Q: The target is a DUF4242 domain-containing protein from Chloroflexota: MPRFIAVHTLPYTEAQFMEMLKQPMPKPPRGVAWKQTYCSFADHKFFCEWESPDKEAIEQTFKAMNMPFEAIHPVRLFDVAKKKLEK

The starting binder is a nanobody: QVQLQESGGGLVQAGGSLRLSCAASGRSFVILRMGWYRQAPGKERELVATIYFWNGEEYADSVRGRFTIARDNAKNTVYLQMNSLNPEDTAVYYCNARAVAEGEEKPNDYWGQGTQVTVSS

Modelled complex:
């Protein structure tokens, strides 16, 4: 499954972020899944890992969720400990 | 922190339309959900429509298909488009927002002062 990083600049505090996560969220399309997010509350930056068939499916999901973003990058993970680039 | 300003109420003939607006203002806040309640004389306040942070919408059965809620993120404003109005829609319409302001650890509910909608037959 292709992996992507979405980049957001958002002024959320931790409390605000945690509360927004409790709100009802639309189900993503088949094959589209939010996996995890690196949060930089101090810098107002959020880096969200997604699995998706393509970038456009993520863009459509963000429009449905009313979520602005700066960029969506296709990525692969390099595992330093294993010295392996994951597929 | 969050102030709600309503507009768009008034008198309309049955079958007509109105559009209510509610603008949220304040220093720094995240709106978790925002929408409209209404209260007719002698009745309890009831939910009309709500839009959630992730863009989900909820409607009372009595207005589904006739009323549409929408959001303008740039203005922190929600709109209620009310079509095919009938006299039973006559009520005071209150804007409600549940939000977390900067410095708060918990959400709070904020209410507008209400706007009168009167539908004549």
């Amino acid at each position: 499954m292709p992996r992507f990083i979405a980049v957001h600049t958002l002024p959320y505090t931790e409390a605000q972020f945690m509360e927004m996560l409790k709100q009802p969220m639309p189900k993503p399309p088949r094959g589209v899944a939010w996996k995890q997010t690196y949060c930089s509350f101090a810098d107002h930056k959020f880096f969200c890992e997604w699995e998706s068939p393509d970038k456009e499916a993520i863009e459509q999901t963000f429009k449905a969720m009313n979520m602005p973003f700066e960029a969506i990058h296709p990525v692969r993970l390099f595992d330093v400990a294993k010295k392996k680039l994951e597929k | 922190q969050v102030q709600l300003q309503e507009s768009g109420g008034g008198l309309v003939q049955a079958g007509g339309s109105l559009r209510l607006s509610c603008a949220a203002s304040g220093r720094s806040f995240v709106i978790l959900r925002m929408g409209w309640y209404r209260q007719a004389p002698g009745k309890e306040r009831e939910l009309v429509a709500t839009i959630y942070f992730w863009n989900g919408e909820e409607y009372a059965d009595s207005v589904r298909g006739r009323f549409t809620i929408a959001r303008d993120n740039a203005k922190n404003t929600v709109y209620l488009q009310m079509n095919s109005l009938n006299p039973e829609d006559t009520a005071v319409y209150y804007c409600n927002a549940r939000a977390v302001a900067e410095g708060e650890e918990k959400p709070n509910d904020y209410w507008g002062q209400g706007t009168q909608v009167t539908v004549s037959s």

How does it sit?

A: Structures and binding effects here are all computed, not measured, and numbering is sequential along each chain rather than by an antibody scheme. In CDR2, binder Phe53 and Trp54 cover a largely nonpolar patch around target Met20 and Met67, with Trp54 hydrogen-bonding to the Met20 backbone. Binder Val30 and Leu32 (CDR1) and Val100 and Pro107 (CDR3) line the target helix carrying Gln16, Glu19 and Met20. Binder Asn55 and framework Asn73 hydrogen-bond to target Ala64 and Asn66, respectively.

Q: What would you expect binder glycine in place of Ser28 and arginine in place of Tyr52 to do to binding?

A: Probably nothing, so the starting design stays. Ser28 only grazes target Gln16, whereas the glycine backbone hydrogen-bonds to it. Arg52 rests on target Pro24 as tyrosine does, and binder Trp54 gains target Pro26, without a net predicted benefit.

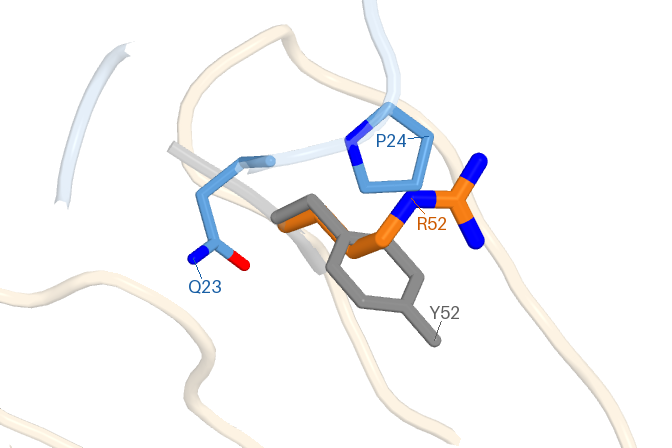
Arginine in place of Tyr52 near target Gln23 and Pro24, with the old side chain gray, the new one orange and target residues blue. Only one of the repeated predictions is pictured each time, with dashes for its possible hydrogen bonds; the description keeps to bonds found in a majority of the models.

Q: Categorise threonine in place of Ser28 with isoleucine in place of Leu32: affinity-enhancing, reducing or neutral?

A: Affinity-reducing, by prediction, and the binder cannot be placed reliably. Leu32 lies against target Glu19, Met20 and Gln23. Isoleucine branches nearer the backbone and may fit there poorly, though Thr28 could contribute.

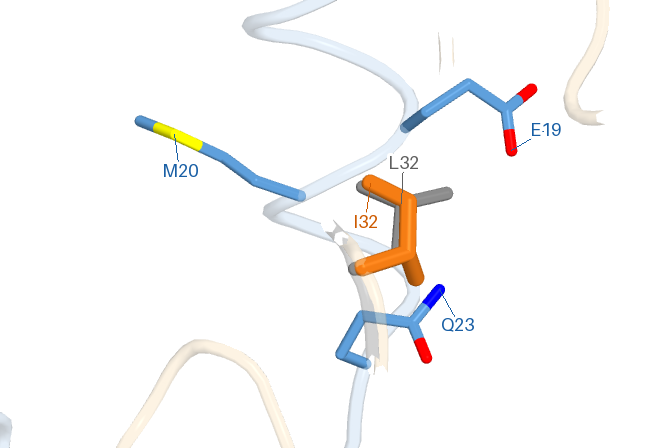
Isoleucine in place of Leu32, with target Glu19, Met20 and Gln23.

Q: What do phenylalanine in place of Leu32 and isoleucine in place of Pro107 do to affinity?

A: They sharply reduce predicted affinity, leaving no dependable binding position. Both original residues touch target Glu19. A bulky ring might crowd the helix, while removing proline might loosen CDR3.

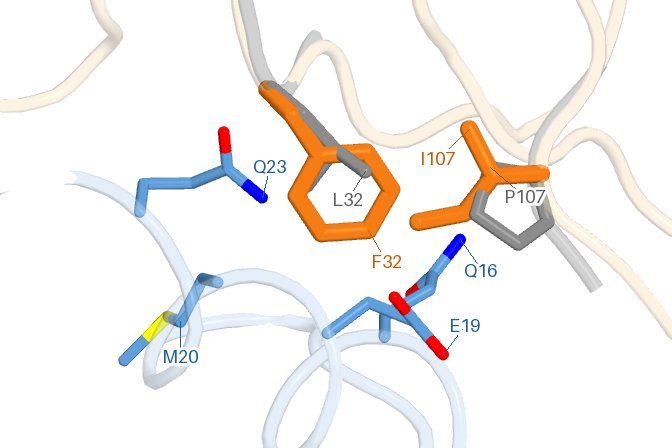
Phenylalanine in place of Leu32 and isoleucine in place of Pro107, overlaid on the earlier pose beside target Gln16, Glu19, Met20 and Gln23.

Q: What would you expect from methionine in place of Asn55?

A: Probably no change in binding, and it is not kept. Methionine still touches target Asn66 but gives up the hydrogen bond to the Ala64 backbone, which therefore seems dispensable.

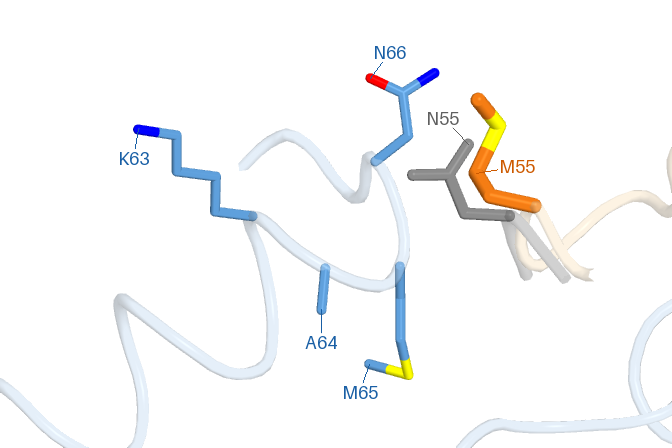
Methionine in place of Asn55, with target Lys63, Ala64, Met65 and Asn66.

Q: How would you categorise threonine in place of Tyr52 with arginine in place of Pro107?

A: As affinity-reducing in the prediction. Arg107 turns proline's contact with target Glu19 into a salt bridge, but sits near the like charge of target Lys22. The shorter Thr52 hardly reaches target Pro24, while binder Phe53 loses Gln23 and Trp54 loses Pro24. These costs may outweigh the salt bridge.

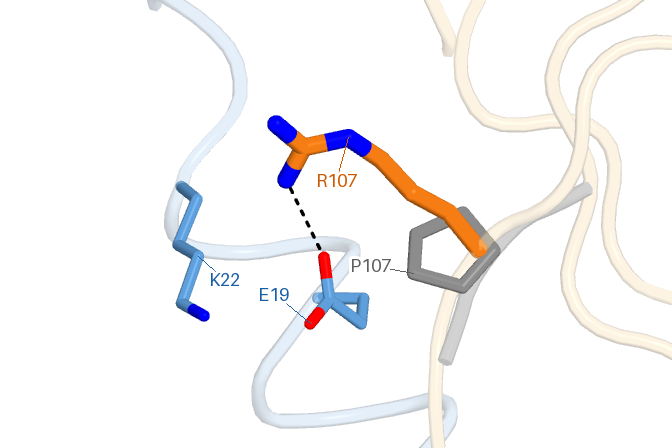
Arginine in place of Pro107, with target Glu19 and Lys22.

Q: What do lysine in place of Tyr52 and tyrosine in place of Asn55 do to affinity?

A: They lower predicted affinity. Lys52 lets go of target Pro24, and Tyr55 trades Ala64 and Asn66 for target Met25 and Pro26. Binder Phe53 also loses target Tyr12, Gln23 and Met67, suggesting that CDR2 shifts on its patch.

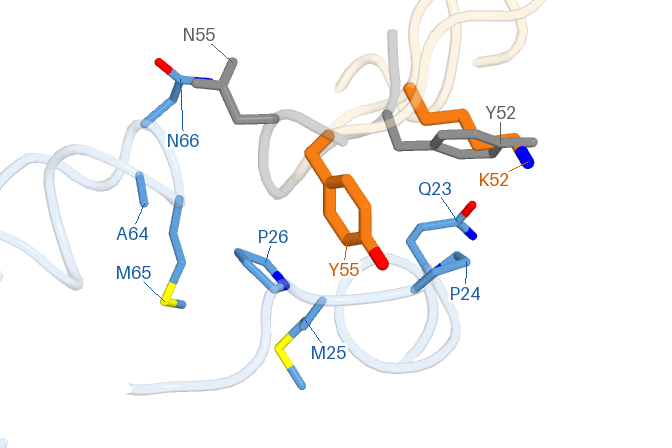
Tyrosine in place of Asn55 and lysine in place of Tyr52, with target Gln23 to Pro26 and Ala64 to Asn66.

Q: What would you expect from arginine in place of both Ser28 and Leu32?

A: Probably much weaker binding, with no trustworthy placement. Ser28 has little contact to lose, but replacing Leu32 puts a long, charged side chain where a compact hydrocarbon meets target Met20. That is the likelier cause, though the two are not separated.

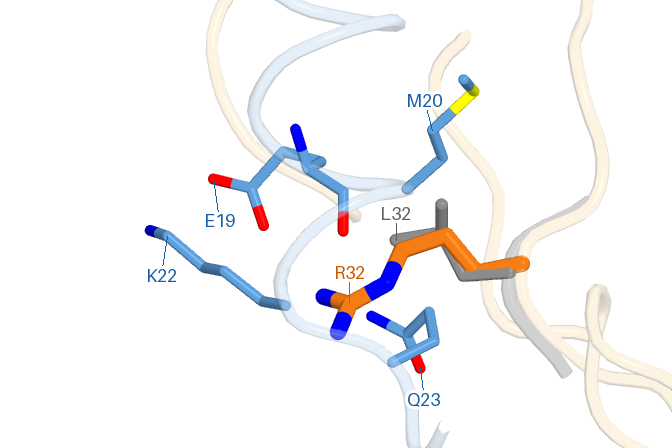
Arginine in place of Leu32, overlaid on the earlier pose beside target Glu19, Met20, Lys22 and Gln23.

Q: Which category fits histidine in place of Trp54?

A: Affinity-reducing, as modelled. Tryptophan spans target Met20, Gln23, Pro24, Met25, Met65 and Met67. Histidine moves the backbone hydrogen bond from Met20 to Pro24 and lies against Met25, Pro26 and Met65. Binder Phe53 loses target Tyr12 and Met67 but gains Met25, and Val30 gains Met20. The smaller, more polar ring seems unable to fill this methionine-rich site.

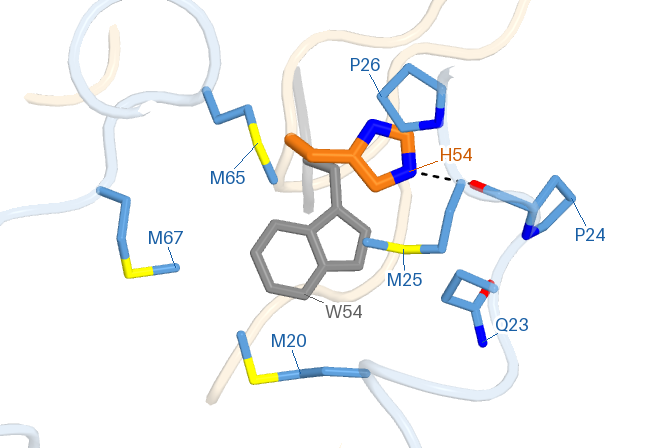
Histidine in place of Trp54, with target Met20, Gln23 to Pro26, Met65 and Met67.

Q: What do glycine in place of Phe53 and alanine in place of Val100 do to affinity?

A: They greatly reduce predicted affinity, and the binder's position becomes uncertain. Phe53 covers target Tyr12, Met20, Gln23 and Met67, while Val100 meets Gln16 and Glu19. Shrinking both presumably removes too much nonpolar surface.

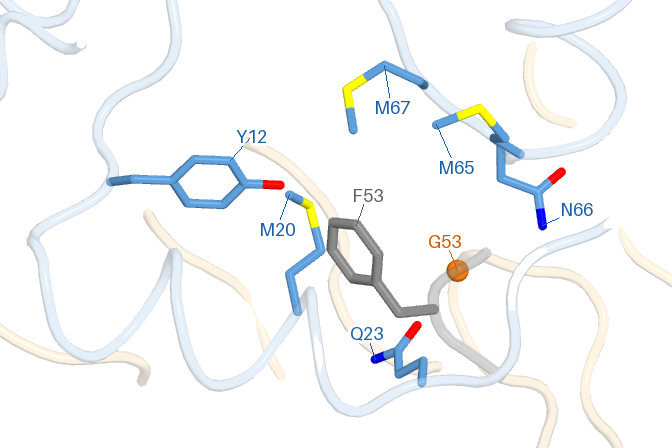
Glycine in place of Phe53, with target Tyr12, Met20, Gln23 and Met65 to Met67.

Q: What would you expect from asparagine in place of Gly56?

A: Probably stronger binding, making this the best design so far. Glycine at this CDR2 position has no lasting contact. Asparagine reaches the target loop at Pro24, Met25 and Pro26 and hydrogen-bonds to the Pro24 backbone, plausibly helping by extending the interface. Later designs carry it.

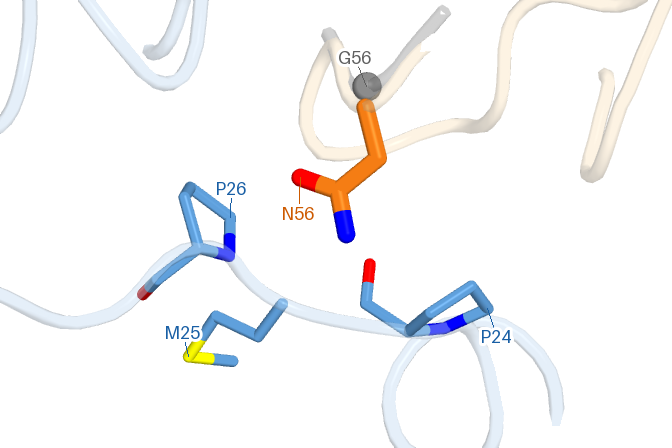
Asparagine in place of Gly56, with target Pro24, Met25 and Pro26.

Q: Categorise isoleucine in place of Leu32 with aspartate in place of Asn55.

A: Strongly affinity-reducing in the prediction, with no reliable placement. Isoleucine may again disturb the fit against target Glu19, Met20 and Gln23. Asn55, which now also touches target Met65, hydrogen-bonds to the Ala64 backbone; aspartate adds charge there and cannot normally donate such a bond.

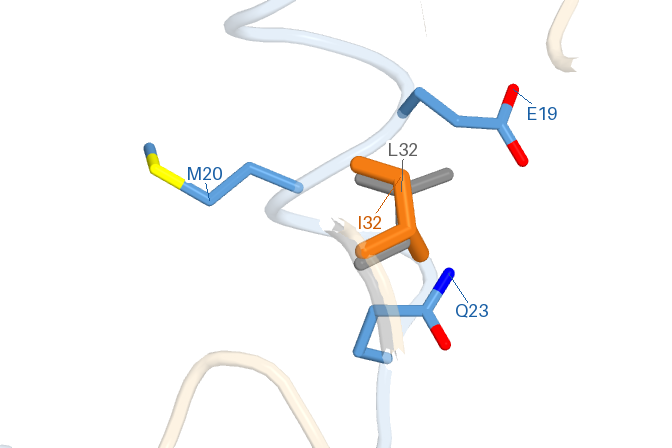
Isoleucine in place of Leu32, with target Glu19, Met20 and Gln23.

Q: What do tyrosine in place of Trp54 and glycine in place of Pro107 do to affinity?

A: They reduce it, according to the prediction. Tyrosine keeps the bond to the target's Met20 backbone but misses Pro24 and Met67, and Gly107 scarcely reaches target Glu19. Binder Phe53 also loses Tyr12, and Asn55 loses Ala64 and Met65. As with histidine, a smaller ring may cover too little, though glycine could share the blame.

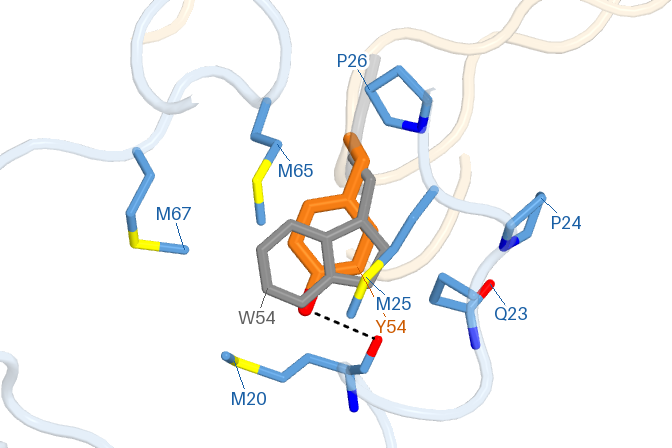
Tyrosine in place of Trp54, with target Met20, Gln23 to Pro26, Met65 and Met67.

Q: What would you expect from tyrosine in place of Phe53?

A: Probably no difference in binding, so it is not adopted. The ring keeps its contacts and gains a hydrogen bond to target Tyr12, which may only repay the cost of taking the hydroxyl out of water.

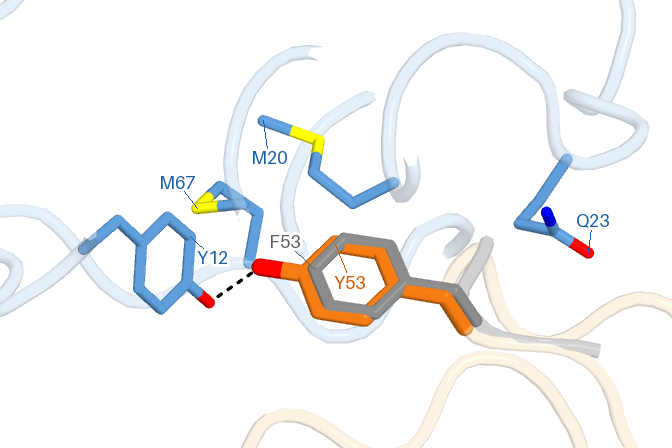
Tyrosine in place of Phe53, with target Tyr12, Met20, Gln23 and Met67.

Q: How would you categorise isoleucine in place of Leu32 with glutamine in place of Phe53?

A: As predicted to be strongly affinity-reducing, with the binder's position unresolved. Both original residues rest on target Met20 and Gln23. A polar amide may suit that surface poorly, but every design with Ile32 fares badly, so glutamine's share is unclear.

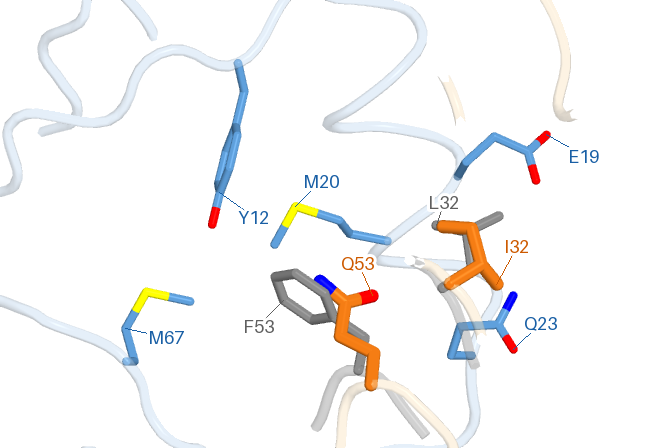
Glutamine in place of Phe53 and isoleucine in place of Leu32, with target Tyr12, Glu19, Met20, Gln23 and Met67.

Q: What does leucine in place of Phe29 do to affinity?

A: It leaves predicted affinity about the same and is not kept. Either side chain at this CDR1 position only brushes target Gln16.

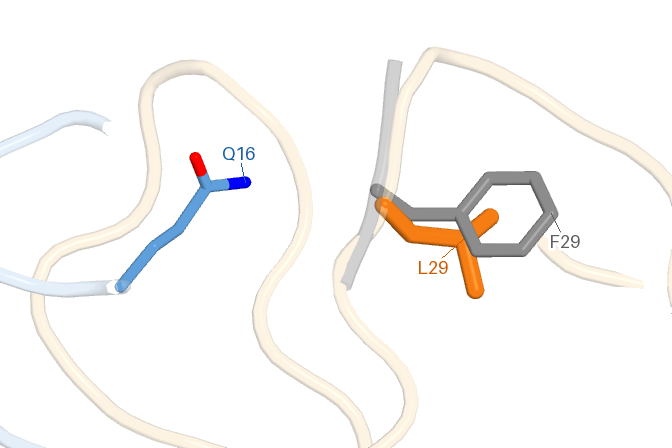
Leucine in place of Phe29, with target Gln16.

Q: What would you expect from isoleucine in place of both Phe53 and Val100?

A: Probably stronger binding, and both join the best design so far. Ile53 keeps target Met20 and Gln23 but gives up Tyr12 and Met67. Ile100 retains valine's contacts and backbone hydrogen bond to target Gln16, and adds Ala15. Binder Val30 gains target Met20, while Asn55 loses Met65. A closer fit along the helix may explain the gain, but neither replacement can be credited alone.

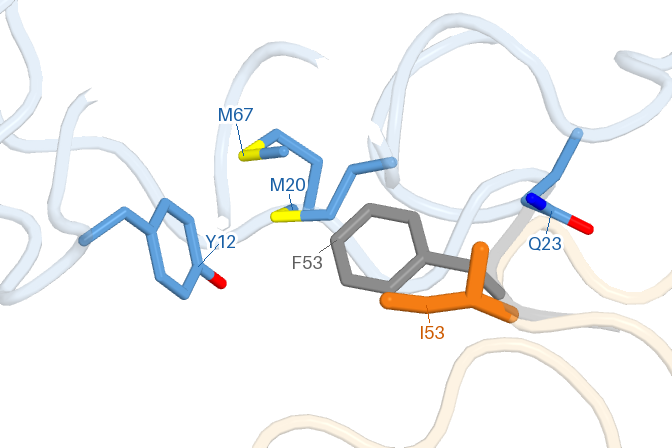
Isoleucine in place of Phe53, with target Tyr12, Met20, Gln23 and Met67.

Q: Categorise glycine in place of Ala101 with aspartate in place of Gly103.

A: Affinity-enhancing by prediction, and both CDR3 replacements are kept. The contacts do not explain it: position 101 still only skims target Gln16, position 103 still has no lasting contact, and binder Asn56 loses its hydrogen bond to target Pro24.

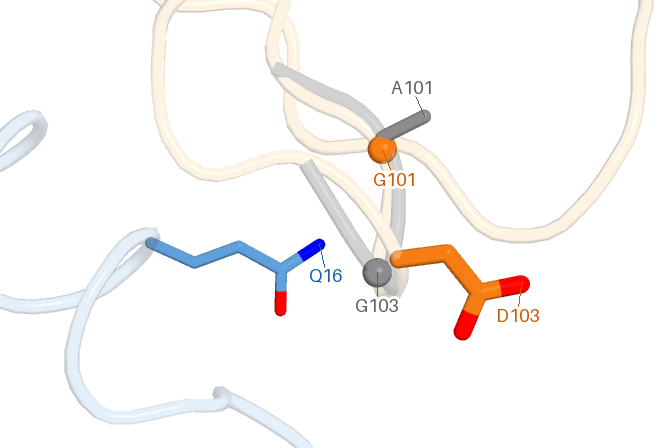
Glycine in place of Ala101 and aspartate in place of Gly103, with target Gln16.

Q: Which design is best overall?

A: That last one, with Ile53, Asn56, Ile100, Gly101 and Asp103. It is predicted to bind far better than the start, with a confidently modelled interface: QVQLQESGGGLVQAGGSLRLSCAASGRSFVILRMGWYRQAPGKERELVATIYIWNNEEYADSVRGRFTIARDNAKNTVYLQMNSLNPEDTAVYYCNARAIGEDEEKPNDYWGQGTQVTVSS

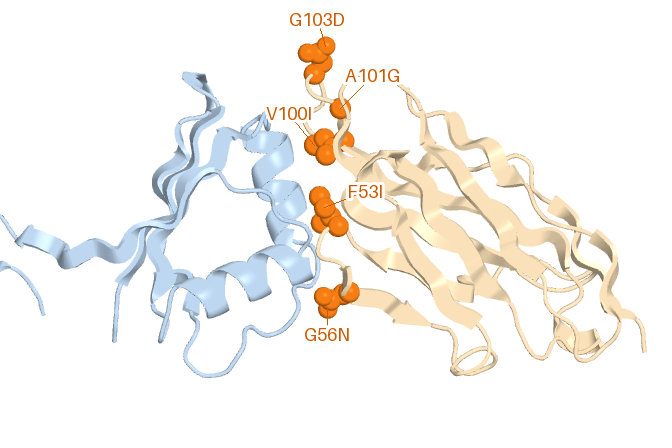
The final complex, with the target pale blue, the binder pale orange and side chains that differ from the start as orange spheres.

Q: What does this target want from a binder?

A: The predictions favor nonpolar coverage around target Met20. That means Trp54, reaching the surrounding methionines and bonding to the Met20 backbone, flanked by Val30, Leu32 and a sizeable hydrophobic residue at binder position 53, which need not be aromatic. Ile100 and Pro107 follow the target helix, Tyr52 and Asn56 meet the Pro24 loop, and Asn55 and Asn73 supply hydrogen bonds at the edge.

They disfavor smaller rings at binder position 54 and shrinking 53 and 100 together. Every design replacing Leu32 or Pro107 also does worse, although always with a second replacement. An added hydrogen bond or salt bridge is no guarantee of better predicted binding, especially if the nonpolar contacts suffer.